# Fitting a nanobody to the helices of an insect Suppressor of forked protein

How does a binder cover an oily surface that is studded with charges? The site on this target, a Suppressor of forked domain-containing protein from Hexapoda, lies on helices where tryptophan, isoleucine, valine and leucine sit among arginines and glutamates. A binder has to shield the former from water without leaving the latter short of polar partners.

Target sequence: MTEERLHIDWGNDKLYRTQKLVEKNPYDLESWSLLLREAQTKHISEVRALYEHLIGIFPNASRYWRIYIEHEVNMLADEIQKL

Starting nanobody (VHH): QVQLQESGGGLVQAGGSLRLSCAASGRTDGIYIMAWFRQTPGKEREFVAAIVLSAGFTLYADSVKGRLTISRGNAKNTVSLQMNVLKPDDTAVYYCAALVREGYPTKAYWGQGTQVTVSS

A model of the two together, with the target as the first chain:
């Protein structure tokens, strides 16, 4: 059996299939959009590896960097408020 | 452990400029994002700007775009916040933050803050 490169609990069979699509074709931008929309709803620790993989493929994509660092920064703001 | 030291705060008239600086020391090899937040009394701490240290990628709050600029400083693990065309609404305590990869849970470190006061 082939082991998945990224292990994310999507809780949705469609999203697991979508992840396989981008693993097979990294330039499937529509599939990336679906994954990123869902990723933004999860805790950053669950999806950081996905963002790092995406940035590894597209290191100059300002939109993908923005999604990633917004998620990191938003988690910081939330943690401060709970203190 | 990471220690953050802010500097450059002070009193300035509306329309003026200030440059804040933040230097990280200690176990700094895991820092990947540095950021500025600010807080006014009675309000929640709000995001201002962030930079990815390795890539130089920046993110700004909409309220500060075009007026405030985060950049990497001359020294390693140092960032600055250039603040131009300052308004009384920019009056706040400005906090530096660093995100550090220390195994599974990412850990955030905060400075003590530096006061910026913009008079009308």
């Amino acid at each position: 059996m082939t082991e998945e490169r990224l292990h994310i609990d999507w809780g949705n069979d469609k999203l697991y299939r979508t992840q396989k699509l981008v693993e097979k074709n990294p330039y499937d931008l529509e599939s990336w959009s679906l994954l990123l929309r869902e990723a933004q709803t999860k805790h950053i620790s669950e999806v950081r590896a996905l963002y790092e993989h995406l940035i590894g493929i597209f290191p100059n994509a300002s939109r993908y960097w923005r999604i990633y660092i917004e998620h990191e920064v938003n988690m910081l703001a939330d943690e401060i408020q709970k203190l | 452990q990471v220690q953050l030291q802010e500097s450059g705060g002070g009193l300035v008239q509306a329309g003026g400029s200030l440059r804040l600086s933040c230097a990280a020391s200690g176990r700094t090899d895991g820092i990947y994002i540095m950021a500025w937040f600010r807080q006014t009394p009675g309000k929640e701490r709000e995001f201002v700007a962030a930079i990815v240290l390795s890539a130089g990628f920046t993110l700004y709050a909409d309220s500060v775009k075009g007026r405030l600029t985060i950049s990497r400083g001359n020294a390693k693990n140092t960032v600055s916040l250039q603040m131009n065309v300052l308004k009384p609404d920019d009056t706040a305590v400005y906090y530096c933050a660093a995100l550090v990869r220390e195994g599974y849970p990412t850990k955030a470190y905060w400075g003590q803050g530096t006061q910026v006061t913009v008079s009308s």

Residues are numbered sequentially along each chain, without an antibody numbering scheme. All structures and binding effects here, however plausible, are computed rather than measured. Each design is built on and compared with the baseline, the best sequence so far.

## Design 1

Is the target predicted to be bound less tightly after p.Tyr32Arg + p.Phe57His?

Result: Yes, less tightly. In the baseline, CDR1 Tyr32 hydrogen-bonds to target Arg48 and Glu72, while CDR2 Phe57 rests against target Ser62 and Trp65. The mutant cannot be placed reliably, so its contacts are unknown. Both mutations put more polar side chains in place of large aromatic ones, and either could be responsible.

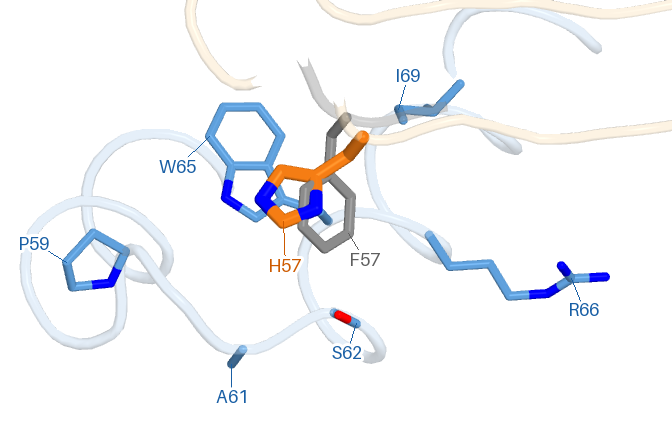
The p.Phe57His mutation near target Ser62 and Trp65, with the old side chain gray, the new one orange and target residues blue. Only one of the repeated predictions is pictured each time, with dashes for its possible hydrogen bonds; only those that persist from model to model count as bonds in the text.

## Design 2

Tell me whether p.Tyr32Asn + p.Val52Met affects predicted binding.

Result: It seems to: binding weakens. In CDR2, Met52 keeps valine's contacts with target Trp65 and Ile69 and also reaches Tyr68. The binder's short Asn32, however, only grazes target Glu72 and loses tyrosine's hydrogen bonds, which may outweigh the added packing.

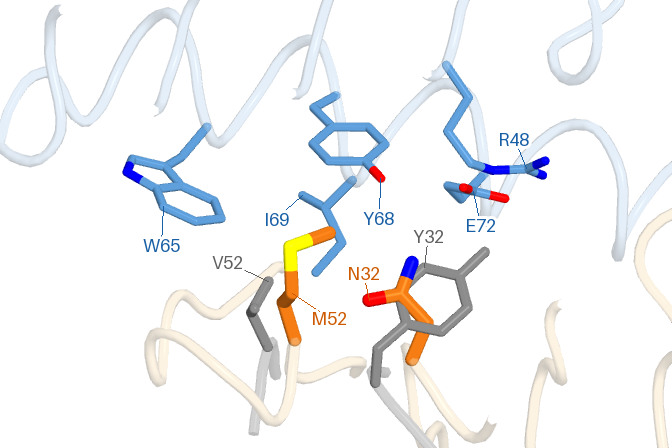
The p.Tyr32Asn + p.Val52Met mutations with target Arg48, Trp65, Tyr68, Ile69 and Glu72.

## Design 3

Suppose p.Leu59Asp + p.Leu99Gly were introduced. What would happen to modelled binding?

Result: It would probably weaken. CDR2 Leu59 lies against target Arg66, Ile69 and Glu70. Aspartate keeps the Ile69 contact and forms a salt bridge with Arg66, but sits near the like charge of Glu70. In CDR3, glycine gives up nearly all of Leu99's packing on target Glu72 and Leu76. New contacts from binder Tyr104 to target Ser45 and binder Ala108 to target Glu79 apparently do not compensate.

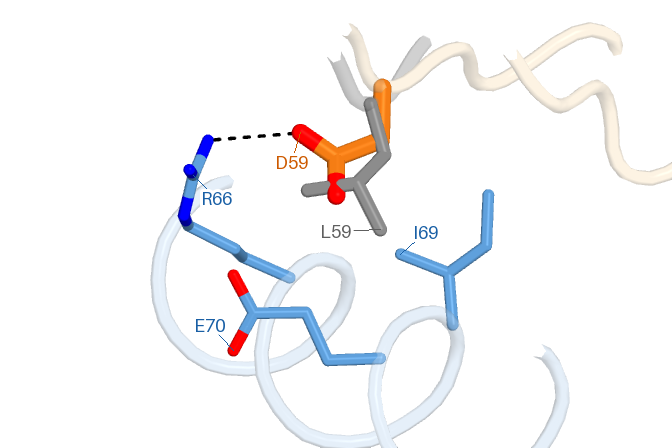
The p.Leu59Asp mutation beside target Arg66, Ile69 and Glu70.

## Design 4

Should we expect a looser hold on the target after p.Phe57Met + p.Ala108Leu?

Result: Yes, a looser one. Methionine replaces the flat binder ring beside target Trp65 with a flexible chain, and leucine adds bulk where CDR3 Ala108 just brushes target Leu76. The modelled arrangement is too uncertain to show which matters.

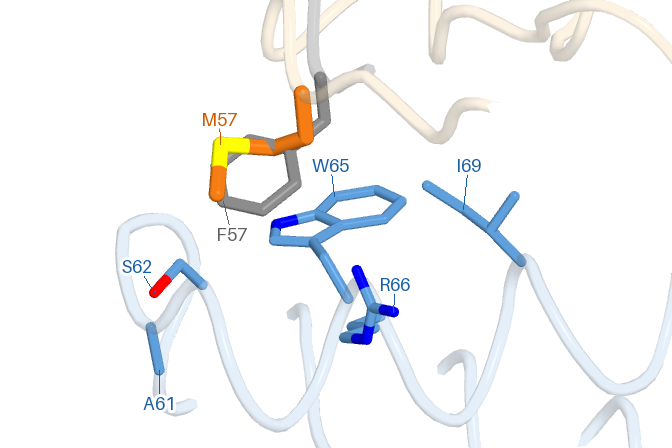
The p.Phe57Met mutation near target Ser62, Trp65 and Ile69.

## Design 5

Does p.Phe57Ile + p.Arg101Gln alter the computed binding?

Result: It appears to: binding weakens. Binder Ile57 still meets target Trp65 but no longer Ser62. CDR3 Arg101 forms a salt bridge with target Glu52 in the baseline, whereas neutral glutamine only skims Glu52 and Arg48. Both losses may contribute.

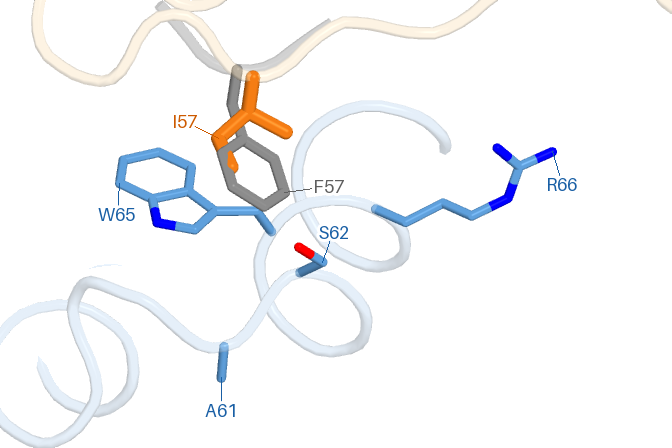
The p.Phe57Ile mutation near target Ser62 and Trp65.

## Design 6

If the binder carried p.Tyr32Ile + p.Phe57Trp, what would the prediction be?

Result: Binding would probably weaken. Binder Trp57 preserves the packing on target Ser62 and Trp65. Binder Ile32 has no hydroxyl to offer target Arg48 and Glu72, and makes only glancing contact with Tyr68. That points toward position 32, though tryptophan is not tested alone.

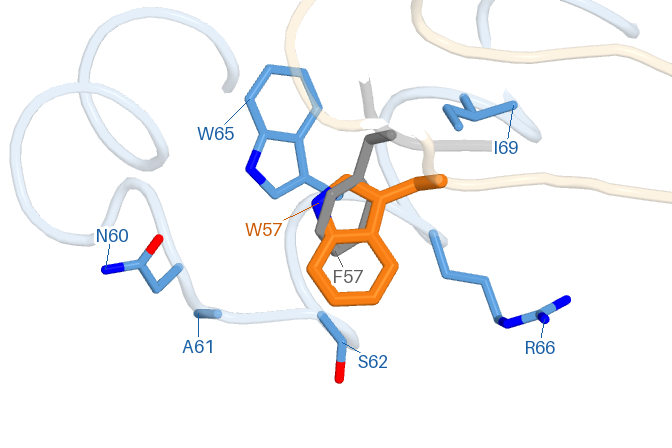
The p.Phe57Trp mutation near target Ser62, Trp65 and Ile69.

## Design 7

Will modelled binding be less tight after p.Leu59Tyr + p.Leu99Asn?

Result: Yes, less tight. Binder Tyr59 retains leucine's contacts and adds a hydrogen bond to target Glu70. Binder Asn99 stays on target Leu76 but loses Glu72. A small amide is likely a poor cover for that leucine, and the new hydrogen bond does not rescue the pair.

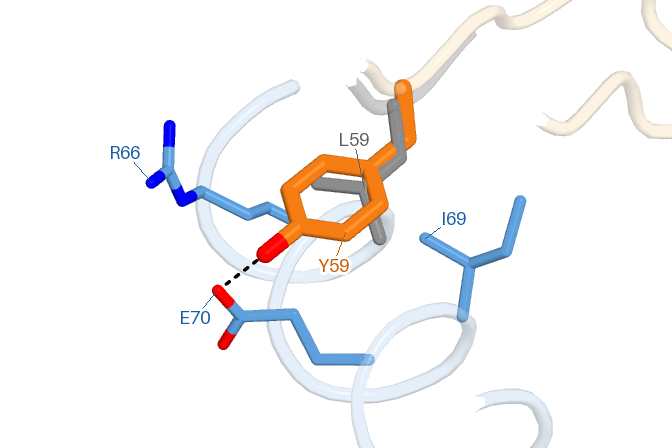
The p.Leu59Tyr mutation beside target Arg66, Ile69 and Glu70.

## Design 8

Tell me whether p.Tyr32Ile + p.Phe57Arg changes how the binder is expected to bind.

Result: It seems to: binding weakens greatly. No dependable binding geometry emerges. Design 6 also has binder Ile32 and suffers less, suggesting that arginine suits position 57 less well than tryptophan. Its charge may be unwelcome near target Trp65 and Arg66.

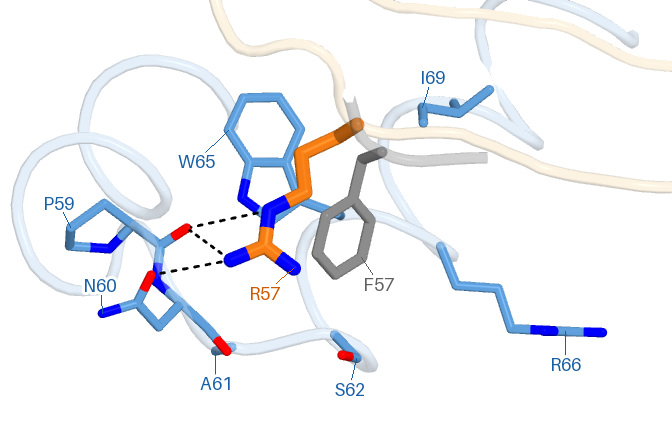
The p.Phe57Arg mutation near target Ser62, Trp65 and Arg66.

## Design 9

Suppose we introduce p.Leu99Phe + p.Arg101Asn. What happens to predicted binding?

Result: It probably weakens. Binder Phe99 adds target Val73 to leucine's contacts, and binder Ala108 settles onto target Leu76. But binder Asn101 loses the salt bridge to target Glu52 and scarcely reaches Arg48. Extra packing seems not to replace that charge pair.

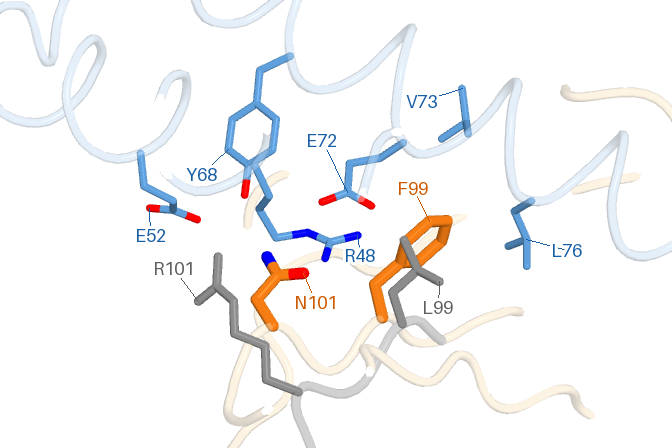
The p.Leu99Phe + p.Arg101Asn mutations with target Arg48, Glu52, Glu72, Val73 and Leu76.

## Design 10

Is the target expected to be held less tightly after p.Leu59Trp + p.Leu99Phe?

Result: Yes, much less tightly. The binder leucines that cover target Ile69 and Leu76 both become bulky rings, and the complex cannot be modelled with confidence. Phe99 is accommodated in design 9, so crowding from Trp59, or from the combination, is a possible cause.

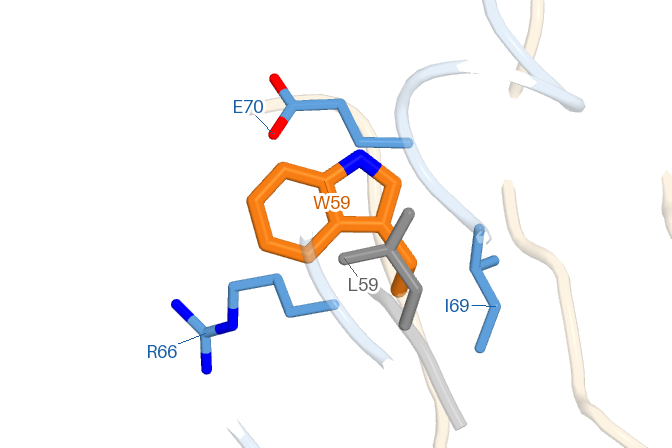
The p.Leu59Trp mutation beside target Arg66, Ile69 and Glu70.

## Design 11

Does p.Phe57Tyr + p.Leu59Asp make a difference to modelled binding?

Result: It appears to: binding weakens. The binder's placement is doubtful, leaving no contacts to interpret. Both mutations add polarity to the CDR2 surface facing target Trp65 and Ile69, which could make it costlier to bury.

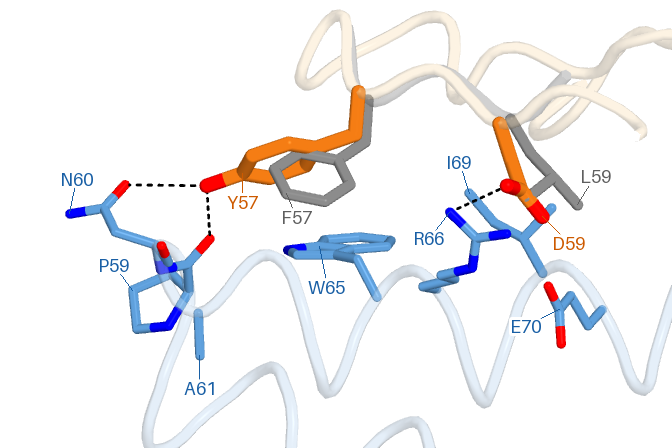
The p.Phe57Tyr + p.Leu59Asp mutations with target Trp65, Arg66, Ile69 and Glu70.

## Design 12

What would p.Leu99Tyr + p.Thr106Gln be expected to do to binding?

Result: It would probably weaken. Binder Tyr99 spreads over target Glu72, Val73 and Leu76, and binder Ala108 joins it on Leu76. However, CDR3 Thr106 packs against and hydrogen-bonds to target Arg48, while glutamine finds no stable partner. Binder Lys107 also comes near Arg48, possibly adding repulsion.

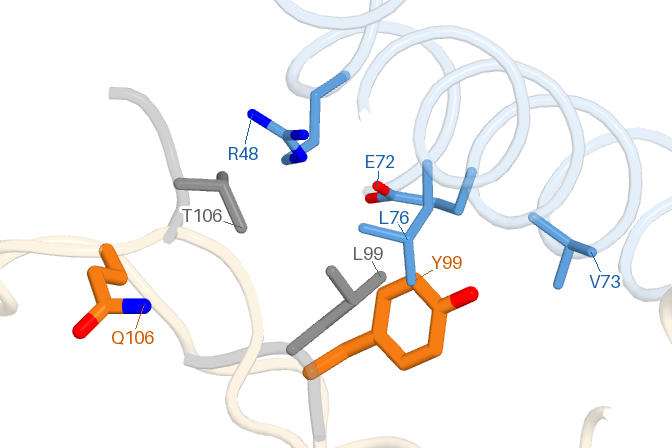
The p.Leu99Tyr + p.Thr106Gln mutations with target Arg48, Glu72, Val73 and Leu76.

## Design 13

Is the target predicted to be bound less tightly after p.Pro105Ser + p.Thr106Val?

Result: No, more tightly. Binder Val106, similar in shape to threonine, keeps the packing on target Arg48 without the hydrogen bond. Neither proline nor serine at binder position 105 has a lasting target contact. The contacts do not explain the gain, though replacing proline may let CDR3 settle differently. Both mutations enter the baseline.

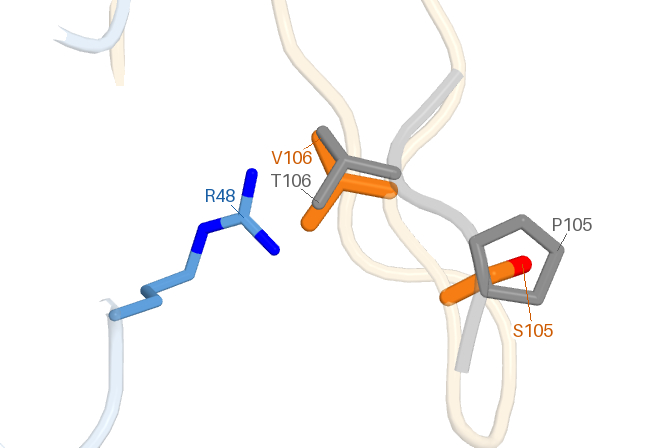
The p.Pro105Ser + p.Thr106Val mutations near target Arg48.

## Design 14

Tell me whether p.Phe57Arg + p.Leu59Phe affects computed binding.

Result: It seems to: binding weakens. In the new baseline, binder Phe57 touches target Ser62, Trp65, Arg66 and Ile69. Arginine hydrogen-bonds to target Ser62 and the backbone of target Pro59, but packs only on Trp65. Binder Phe59 gains target Trp65 and loses Glu70. The hydrogen bonds may not repay the lost nonpolar cover.

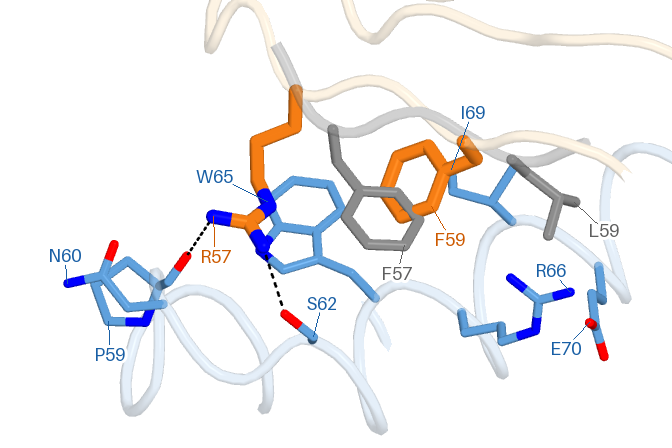
The p.Phe57Arg + p.Leu59Phe mutations with target Pro59, Ser62, Trp65, Arg66, Ile69 and Glu70.

## Design 15

Suppose p.Tyr32Phe + p.Leu99Tyr were introduced. How would predicted binding respond?

Result: It would probably weaken sharply. Without the hydroxyl, binder Phe32 leaves target Arg48 and Glu72 for Trp65 and Tyr68. Binder Ile33 loses target Glu72, and binder Ala55 loses target Trp65. Binder Tyr99 again adds target Val73, while binder Val106 and Ala108 gain target Glu72 and Leu76, respectively. The shifts suggest that the Tyr32 hydroxyl helps position the loops, although Tyr99 may share the blame.

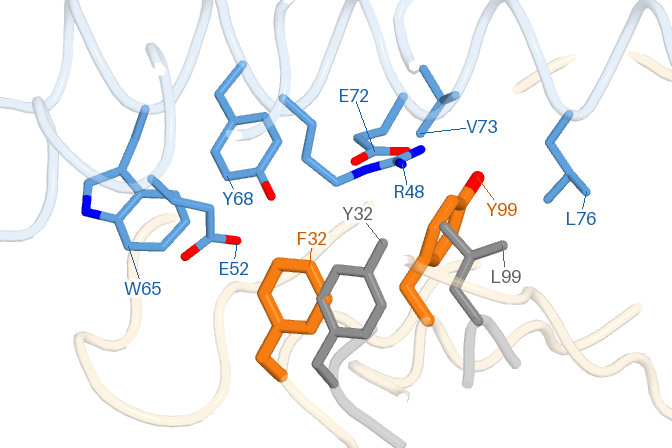
The p.Tyr32Phe + p.Leu99Tyr mutations with target Arg48, Trp65, Tyr68, Glu72, Val73 and Leu76.

## Design 16

Will the modelled grip be looser after p.Leu99Val + p.Arg101His?

Result: Yes, looser. The shorter binder Val99 keeps target Leu76 but no longer reaches Glu72. Binder His101 offers target Glu52 a hydrogen bond in place of the salt bridge, probably a weaker link because histidine is mostly uncharged at neutral pH.

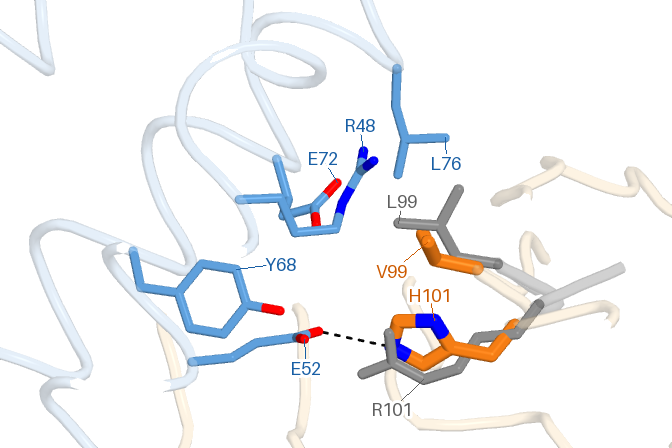
The p.Leu99Val + p.Arg101His mutations with target Glu52, Glu72 and Leu76.

## Design 17

Does p.Ile33Leu + p.Leu99Lys affect predicted binding?

Result: It seems to: binding improves. Binder Lys99 preserves leucine's packing on target Glu72 and Leu76, and adds a salt bridge to Glu72 and a hydrogen bond to its backbone. These may outweigh the nearby positive charge of target Arg48. In CDR1, Leu33 keeps isoleucine's contact with target Ile69 but lets go of Glu72, perhaps leaving room for lysine. Neither mutation is tested alone, and both are carried forward.

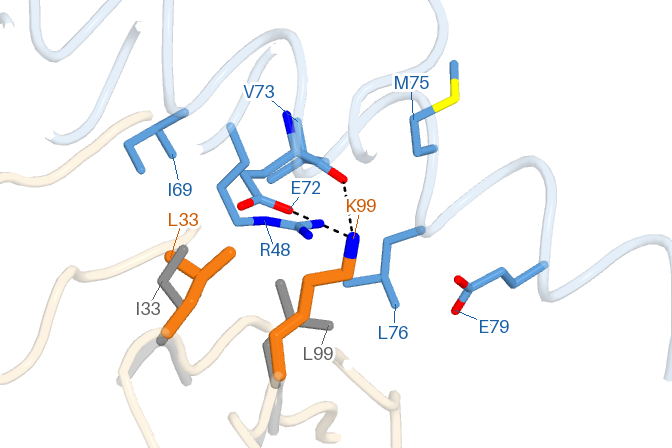
The p.Ile33Leu + p.Leu99Lys mutations with target Arg48, Ile69, Glu72 and Leu76.

## What does this target want from a binder?

The best design overall is design 17, which carries p.Ile33Leu + p.Leu99Lys + p.Pro105Ser + p.Thr106Val. It is predicted to bind far better than the starting nanobody, with a confidently modelled interface.

Final sequence: QVQLQESGGGLVQAGGSLRLSCAASGRTDGIYLMAWFRQTPGKEREFVAAIVLSAGFTLYADSVKGRLTISRGNAKNTVSLQMNVLKPDDTAVYYCAAKVREGYSVKAYWGQGTQVTVSS

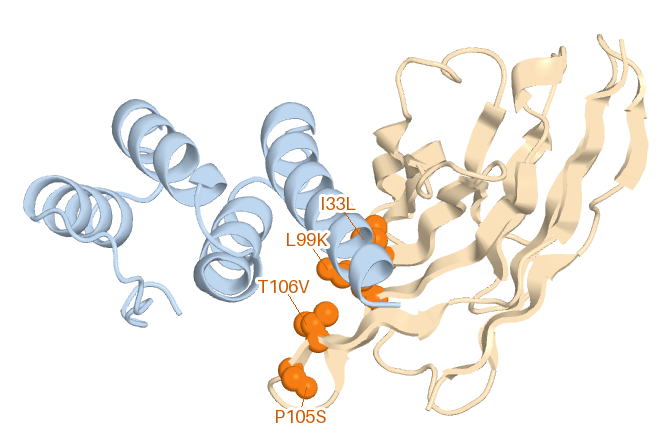
The final complex, with the target pale blue, the binder pale orange and side chains that differ from the start shown as orange spheres.

The predictions favor specific partners for the target's charges: binder Tyr32 hydrogen-bonding to target Arg48 and Glu72, and binder Arg101 pairing with target Glu52. At binder position 99, they favor lysine, alongside Leu33, whose long chain can cover target Leu76 while its amine meets Glu72. Compact binder Val106, introduced with Ser105, suits the flank of target Arg48.

Around target Trp65 and Ile69, they favor nonpolar cover from binder Leu33, Val52, Ala55, Phe57 and Leu59. Framework Phe37, Arg45, Phe47 and Trp110 cover target Val73, Leu76, Ala77 and Ile80, and framework Glu44 hydrogen-bonds to target Gln81, though these positions are never varied.

Because mutations come in pairs, the cautions are inferences. The predictions argue against removing the binder's Tyr32 hydroxyl or Arg101 charge, putting charges or larger rings at positions 57 and 59, and using short or aromatic side chains at position 99. They tend to favor a new polar contact only when the packing around it survives.